Scientist: A loop histidine stands out at this site on a Reelin domain-containing protein from Daphnia, meeting two helices and the tail of a 73-residue minibinder.

The target is: MFKYVCLSLSLFLLALNGNLVQGTPTGAPLIACADMTPQHGVPPQNSTSPFGTTPSSTSIAQGSTITLTLTGSGTFKGFLVIAFDNANQAAPIGVFSAVSSGQTLNCRTGPTPMNAATHIDNLDKTSVTMDWTAPAGFVGTVLIKTSFVQDVATFWVATESTLITVA

The starting binder is: SLSDEELLRGHMAALRNMSPERLEEAREALGDDPAVQKAARLAARYERGEKLSEEEKRDAIEGMAKVLEFFNF

The predicted pose of the binder on its target:
Amino acid sequence: MFKYVCLSLSLFLLALNGNLVQGTPTGAPLIACADMTPQHGVPPQNSTSPFGTTPSSTSIAQGSTITLTLTGSGTFKGFLVIAFDNANQAAPIGVFSAVSSGQTLNCRTGPTPMNAATHIDNLDKTSVTMDWTAPAGFVGTVLIKTSFVQDVATFWVATESTLITVA
Amino acid sequence: SLSDEELLRGHMAALRNMSPERLEEAREALGDDPAVQKAARLAARYERGEKLSEEEKRDAIEGMAKVLEFFNF
Repeated sequence: MFKYVCLSLSLFLLALNGNLVQGTPTGAPLIACADMTPQHGVPPQNSTSPFGTTPSSTSIAQGSTITLTLTGSGTFKGFLVIAFDNANQAAPIGVFSAVSSGQTLNCRTGPTPMNAATHIDNLDKTSVTMDWTAPAGFVGTVLIKTSFVQDVATFWVATESTLITVA
Repeated sequence: SLSDEELLRGHMAALRNMSPERLEEAREALGDDPAVQKAARLAARYERGEKLSEEEKRDAIEGMAKVLEFFNF
């Protein structure tokens, strides 16, 4: 009994028998930082994302702040946004702030705090804005990757923005 | 597109891998939701090897989806 996968589901059943309602939805879990994939146990859509990420400028000075806008055709409920050095996409770069209908995360895939942005509720969204600040001293090109969740089975992983030149 | 059986197994795997902290948040928010409670009972039957009807699979998927959609990631 206690040695089976049913133990995890038994814990689920025990958790659901509680009568406390205090939580609000949280955004993406930190485990999603690595591959930006919603933890729904099903594959992402193979189609072109109906949603995208538009930077307020694609030519910026190092250390400057721009606004990113998430929009598209219809609504989405969840998102995860991470910025990368296009030449070396191993770790997040820069810092997010002022996330509308959302919050920041400290992805351990990089050392910088607030290096990702995610939703804070499960409401339908047509437009989300946030600020992103390029790292001081970074010169190069930046690629913004955004995963969009329309519903539990309908999501697009790591949709790419246009490149941002940082000089 | 995924069959109901594939969707059911996928959502069960996702819930099985969910952190204890996220499960507790879901319990606090959704513990009294009848669809979620029904899905938990159906999942337990499925885990014991019982065959679910097509309607029961859809009910289980619906309740599990509510938990997963609470986080939307």

Colleague: That is target His40, beside the pocket holding binder Phe73. All structures and binding effects here are inferred by computation, not observed. Substitutions are always in the binder, and each design builds on the best so far, the parent sequence.

Scientist: Binder His11 hydrogen-bonds to the backbone of target His40, and binder Glu69 to that of target Val152, which both rest against. Is the p.His11Tyr, p.Glu69Pro design predicted to bind worse than the parent sequence?

Colleague: Yes, far worse, with no reliable placement on the target. Proline may distort the fourth helix, and tyrosine may not fit histidine's space.

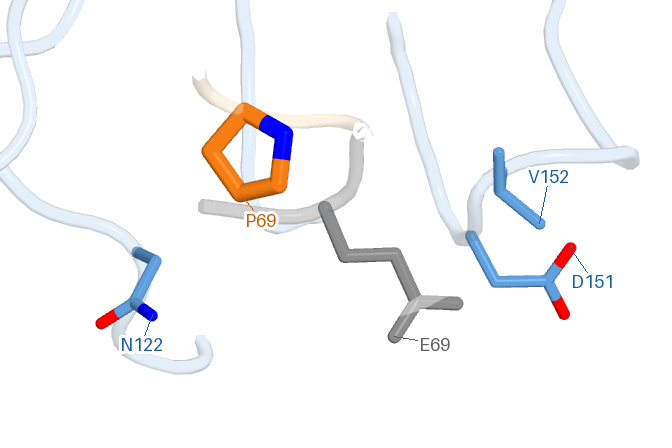
p.Glu69Pro overlaid on the parent pose near target Asp151 and Val152, with the old side chain gray, the new orange and target residues blue. These views use one predicted model apiece and draw its polar contacts as dashes; the discussion ignores those that don't recur across predictions.

Scientist: Binder Gly31, in a loop, grazes target Leu16 and Gly18, while binder Phe70 lies against target Thr24 and Pro25. Is p.Gly31Ile with p.Phe70Ile an improvement?

Colleague: No, predicted binding is on par, and the parent sequence stays. Ile31 has no lasting contact, and Ile70 only brushes target Asn122. The binder shifts, bringing its Glu24 against target Leu20 and its Asn72 against target Val149, which may compensate.

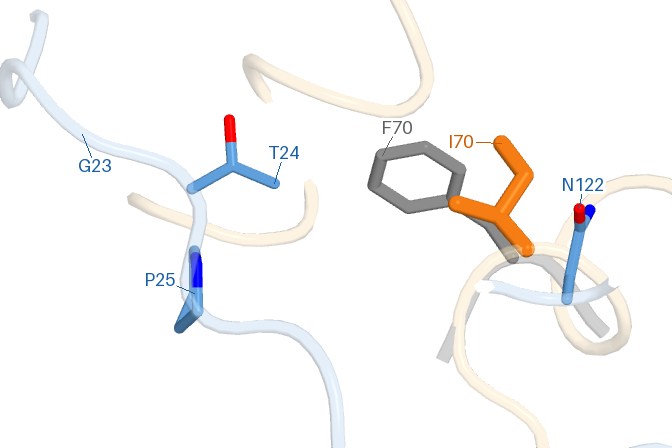
p.Phe70Ile beside target Thr24, Pro25 and Asn122.

Scientist: In the binder's second helix, Arg22 hydrogen-bonds to target Gly27's backbone and leans on target Pro29, while Glu25 hydrogen-bonds to target Thr26. With p.Arg22Ala and p.Glu25Gln, does it hold on as well?

Colleague: No, it is predicted to hold on less well, and its position is uncertain. Alanine cannot replace arginine's reach or hydrogen bonding, though losing glutamate's charge could also matter.

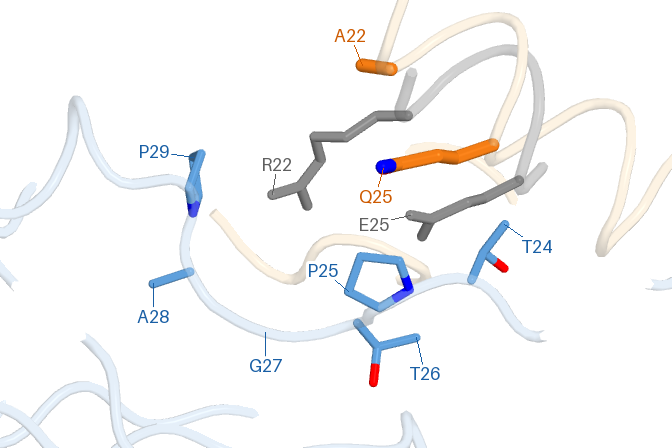
p.Arg22Ala and p.Glu25Gln near target Thr26, Gly27 and Pro29.

Scientist: The binder's first helix meets target His40 through both His11 and Ala14. Where does p.His11Gln with p.Ala14Arg stand relative to the parent sequence?

Colleague: Far behind in predicted binding, without a convincing bound arrangement. Arginine probably crowds a space suited to a methyl group, and glutamine may imitate the histidine ring poorly.

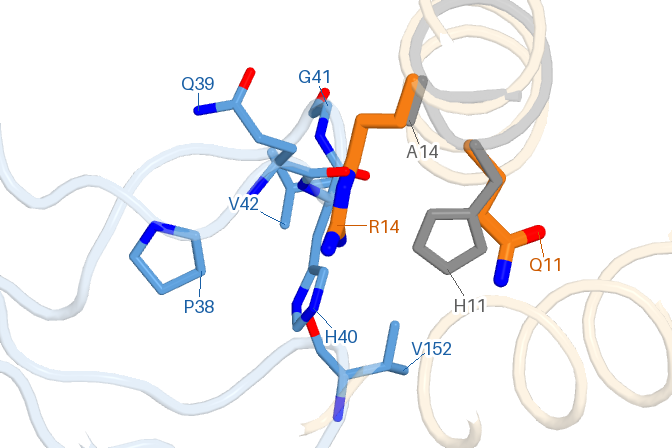
p.His11Gln and p.Ala14Arg overlaid on the parent pose near target His40 and Val152.

Scientist: On the second helix, binder Arg27 contacts target Ala15, Leu16 and Gly18, and binder Glu28 skims target Leu20 through Gly23. Does p.Arg27Asn with p.Glu28Leu weaken binding?

Colleague: No, predicted binding looks unaffected, and neither is kept. Asn27 hydrogen-bonds to target Ala15's backbone, while Leu28 grazes target Leu20 and Val21. The new bond may offset the lost packing.

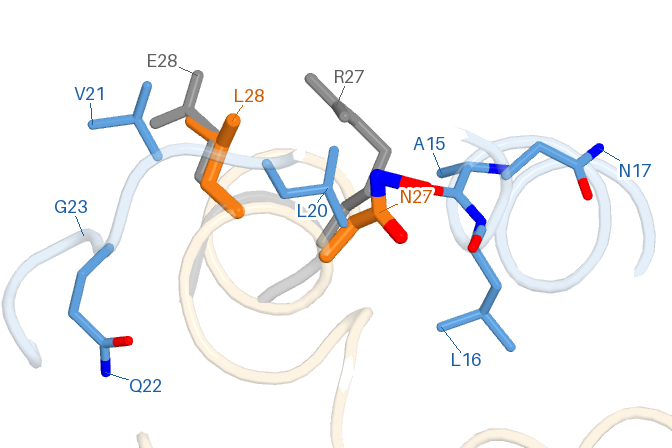
p.Arg27Asn and p.Glu28Leu near target Ala15, Leu20 and Val21.

Scientist: Binder Phe71 hydrogen-bonds through its backbone to target His119, and binder Arg22 reaches target Gly27 and Pro29. Is p.Arg22Leu with p.Phe71Ile worse at binding?

Colleague: Yes, it is modelled as worse, with no dependable pose. Leucine cannot supply arginine's hydrogen bond, and isoleucine, branching near the backbone, may strain the fourth helix's end.

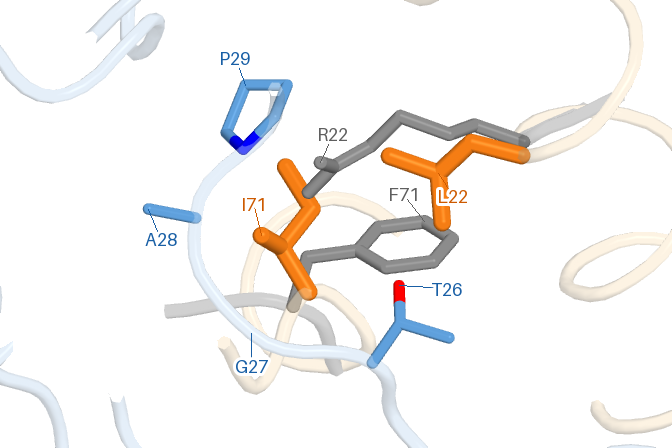
p.Arg22Leu and p.Phe71Ile overlaid on the parent pose near target Thr26 through Pro29.

Scientist: p.Arg22Glu changes that same partner of target Gly27, and p.Arg41Tyr changes a third-helix residue without lasting target contact. Is the pair an improvement?

Colleague: No, it is a large predicted step backward, and the docking is unresolved. Glutamate cannot donate a hydrogen bond to a backbone carbonyl, a plausible cause, although Tyr41 may contribute.

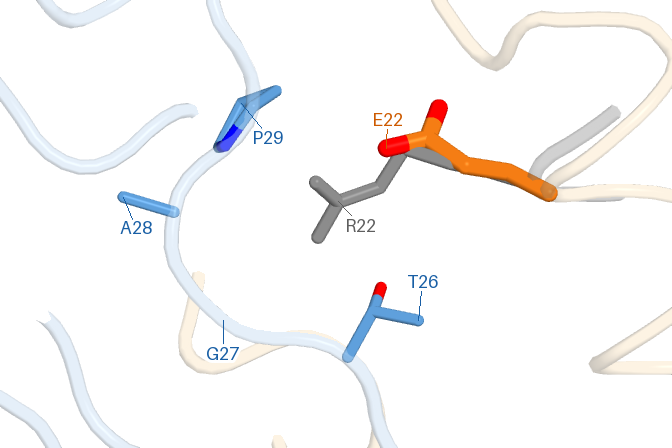
p.Arg22Glu overlaid on the parent pose near target Gly27 and Pro29.

Scientist: Binder Ala14 sits against target His40, and binder Gly31 just reaches target Leu16 and Gly18. Does the p.Ala14Thr, p.Gly31Phe design hold on as well as before?

Colleague: No, far less well in the prediction, which cannot place it reliably. Isoleucine at 31 appears tolerated in an earlier pair, so crowding at 14 is my suspicion, but phenylalanine could also disturb the loop.

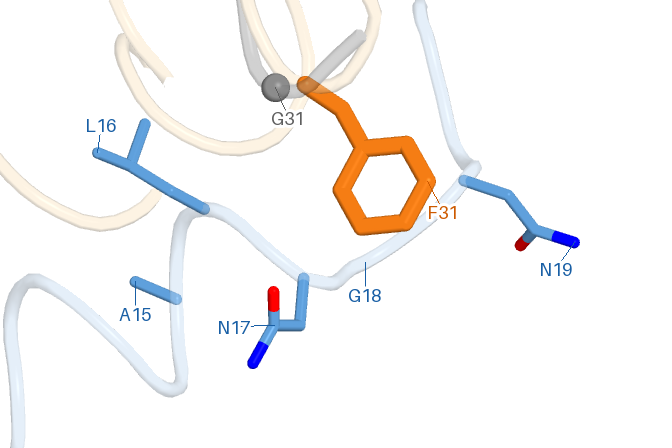
p.Gly31Phe overlaid on the parent pose near target Leu16 and Gly18.

Scientist: Binder Leu30, in the second helix, has no regular target partner, while Phe71 has its backbone bond to target His119. Where does p.Leu30Val with p.Phe71Trp stand?

Colleague: Behind the parent sequence in computed binding, with uncertain contacts. Tryptophan may be too bulky here, or valine may loosen the binder's own packing.

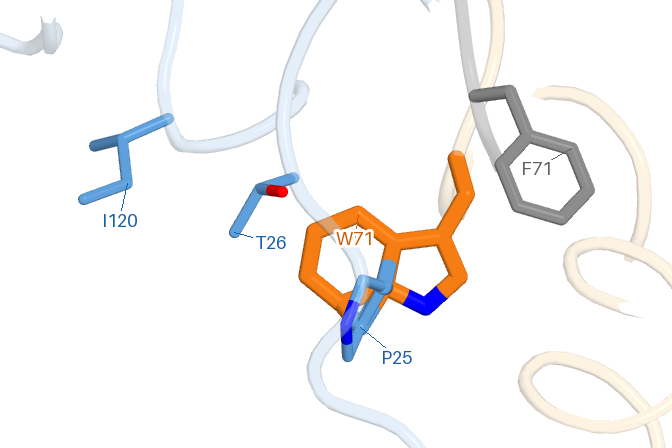
p.Phe71Trp near target Pro25, Thr26 and Ile120.

Scientist: Binder Glu47 brushes target Val5, Cys6 and Leu9. Binder Phe73 nestles among target residues including Pro29, Met36, Phe79, Leu80 and Val149, its backbone hydrogen-bonding to target Gln39 and His40. Does p.Glu47Tyr with p.Phe73Leu weaken binding?

Colleague: Yes, predicted binding falls sharply, and no clear pose emerges. Leucine probably underfills this largely hydrophobic pocket, though the effect of Tyr47 cannot be separated.

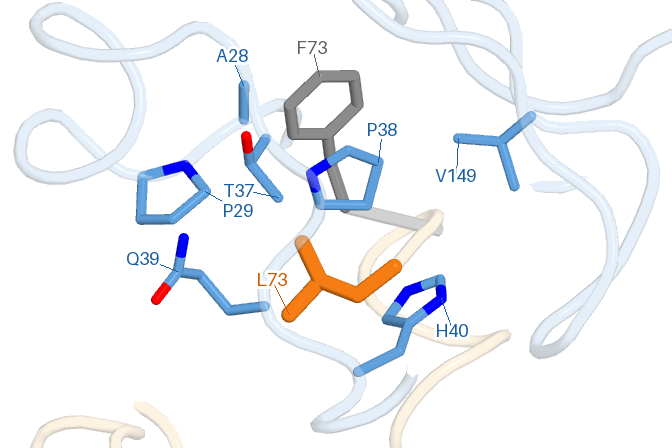
p.Phe73Leu overlaid on the parent pose among target Pro29, Pro38, His40 and Val149.

Scientist: Binder Ala65 and Glu69 both press on target Val152, with Glu69 also bonding to its backbone. Is p.Ala65Gly with p.Glu69Asp worse at binding?

Colleague: Yes, far worse by prediction, with no trustworthy placement. Both side chains get shorter and may fall short of the valine, and glycine tends to destabilize helices.

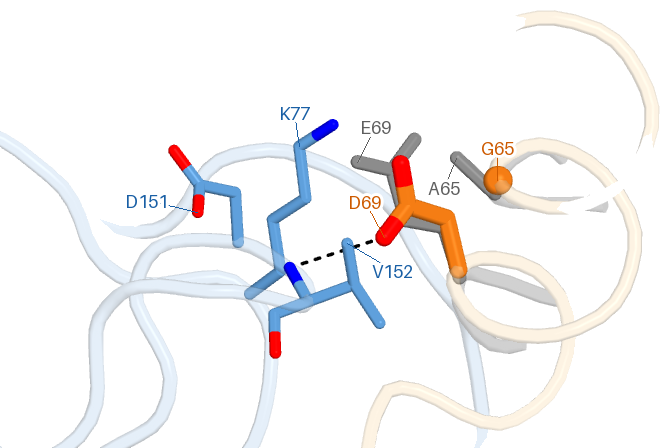
p.Ala65Gly and p.Glu69Asp near target Lys77, Asp151 and Val152.

Scientist: Binder Phe70 covers target Thr24 and Pro25, next to the backbone link from binder Phe71 to target His119. Does p.Phe70His with p.Phe71Val improve on the parent sequence?

Colleague: No, it is a predicted step backward, leaving the pose in doubt. Polar histidine may cover the proline less well, and valine is a poor helix former.

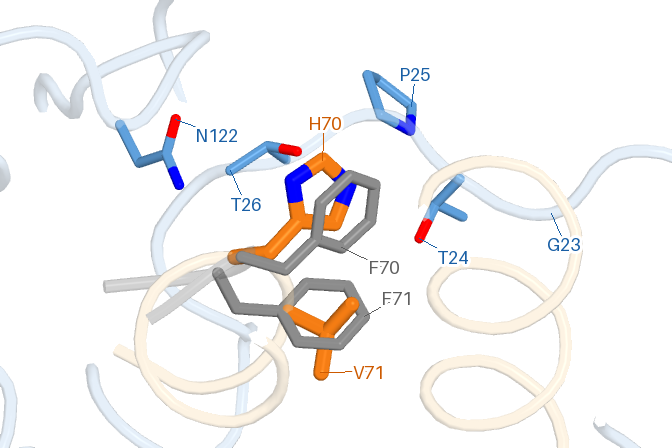
p.Phe70His and p.Phe71Val near target Thr24, Pro25 and Asn122.

Scientist: Neither Ala44 in the binder's third helix nor Met64 in its fourth consistently touches the target. With p.Ala44Arg and p.Met64Tyr, does it still hold on as well?

Colleague: Yes, and even better in the prediction, so both enter the parent sequence. Neither new residue gains a stable target contact, and binder Asn72 stops touching target His119. The contacts do not explain the gain.

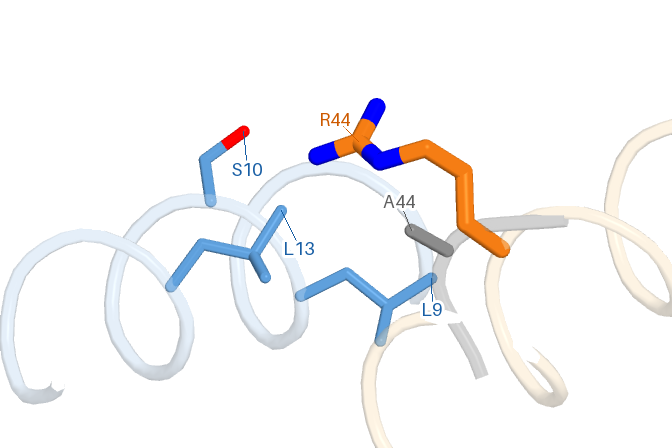
p.Ala44Arg near target Leu9, Ser10 and Leu13.

Scientist: Binder His11 still engages target His40 and Val152, while binder Glu47 now lacks a steady partner. Where does p.His11Gln with p.Glu47Asp stand?

Colleague: Far behind in predicted binding, with no credible docking. Every design replacing His11 so far fares badly, suggesting that its ring combines hydrogen bonding and packing particularly well, though each carries another substitution.

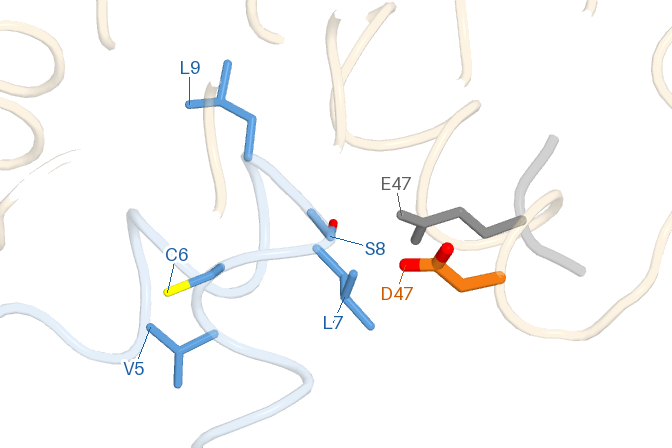
p.Glu47Asp near target Val5, Cys6 and Leu9.

Scientist: Binder Val36, in the third helix, and Tyr64 make no persistent target contacts. Does p.Val36Ala with p.Tyr64Met weaken binding?

Colleague: Yes, it is predicted to, so Val36 and Tyr64 stay. Neither replacement engages the target, and the decline comes despite a new salt bridge from binder Glu69 to target Lys77. Either substitution might weaken the binder's internal packing.

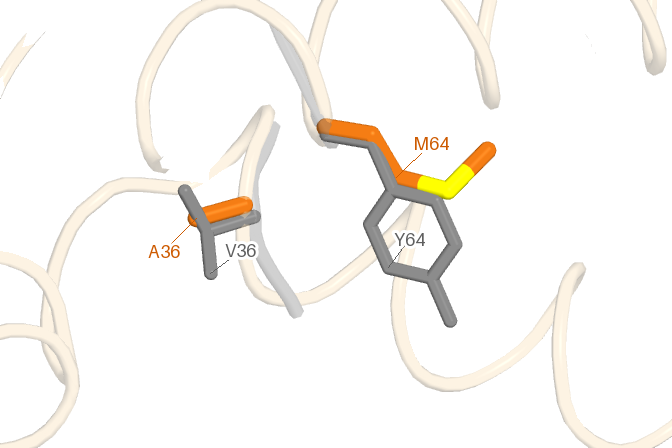
p.Val36Ala and p.Tyr64Met, with the old binder overlaid on the new pose and no target residue close enough to draw.

Scientist: Binder Arg16, in the first helix, has no lasting target contact, and Glu69 in this parent sequence simply rests on target Val152. Is p.Arg16Glu with p.Glu69Gly worse at binding?

Colleague: Yes, it is computed to be far worse and cannot be placed with confidence. Glycine removes the side chain meeting the valine and may fray the helix. The charge reversal at 16 could add to that.

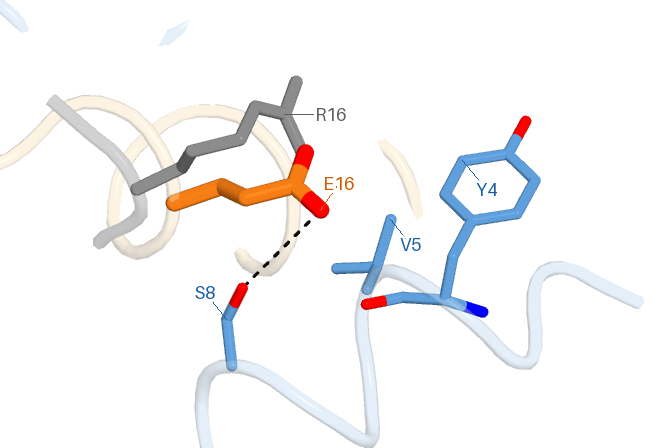
p.Arg16Glu near target Tyr4, Val5 and Ser8.

Scientist: Binder Glu28 now lies against target Val21, while Ala40, in the binder's third helix, has no steady partner. Is p.Glu28Lys with p.Ala40Phe an improvement?

Colleague: Yes, a predicted improvement, and both carry forward. The pose shifts, with Phe40 settling against target Ser8 and Lys28 making no consistent contact. The large ring may bridge a gap that alanine cannot, though neither substitution is tested alone.

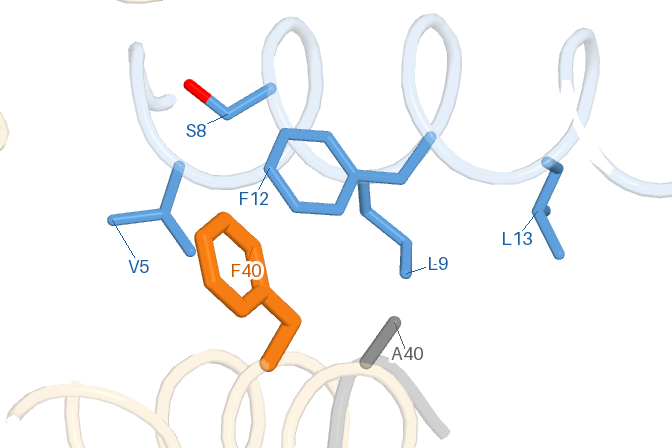
p.Ala40Phe near target Ser8, Leu9 and Phe12.

Scientist: Binder Arg16 still lacks a target partner, and binder Phe71 offers only its backbone bond to target His119. Does p.Arg16Ala with p.Phe71His weaken binding?

Colleague: No, it strengthens predicted binding, and both are kept. Ala16 has no stable contact. His71 retains the backbone bond, lies against target Pro25 and Thr26, and hydrogen-bonds to that threonine's side chain and backbone. As the pose shifts, binder Glu25 and Glu69 bond to the backbones of target Thr24 and Val152, respectively, and binder Lys28 meets target Gly23. A compact polar ring plausibly suits this loop better than isoleucine, valine or bulky tryptophan, although Ala16 may share the credit.

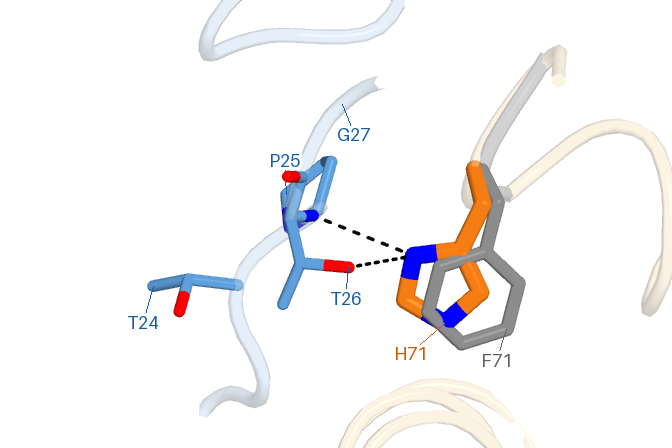
p.Phe71His beside target Pro25 and Thr26.

Scientist: Which design is best overall?

Colleague: That one, predicted to bind far better than the start, with a confidently modelled interface. It carries p.Arg16Ala, p.Glu28Lys, p.Ala40Phe, p.Ala44Arg, p.Met64Tyr and p.Phe71His.

Its sequence is: SLSDEELLRGHMAALANMSPERLEEARKALGDDPAVQKAFRLARRYERGEKLSEEEKRDAIEGYAKVLEFHNF

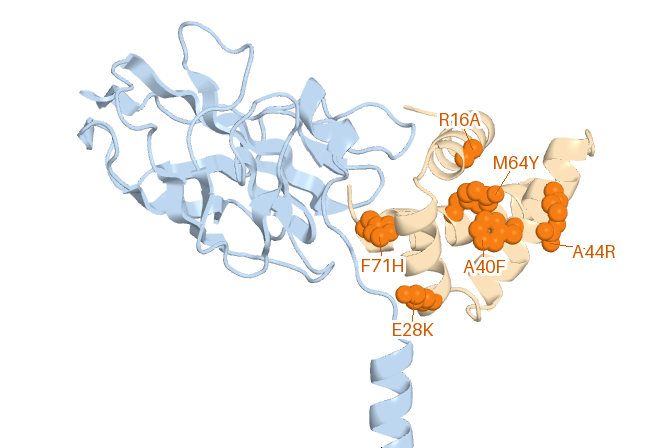
The final complex, with the target pale blue, the binder pale orange and side chains differing from the start as orange spheres.

Scientist: What does this target want from a binder?

Colleague: Because the substitutions come in pairs, preferences at single positions are inferences. The predictions favor binder Phe73 filling the hydrophobic pocket, with its backbone bonded to target Gln39 and His40. Around target His40 and Val152, they favor the binder's hydrogen-bonding His11, small Ala14, nonpolar Leu68 and long-reaching Glu69. Along the target loop from Gly23 to Pro29, they favor binder Arg22 as a hydrogen-bond donor, Phe70 for packing and His71 for both.

Away from that core, the predictions favor binder Lys28 with Phe40, and Arg44 with Tyr64, for less clear reasons. They argue against replacing His11 or Arg22, enlarging Ala14, shrinking Phe73, putting proline or a shorter residue at 69, and placing isoleucine, valine or tryptophan at 71.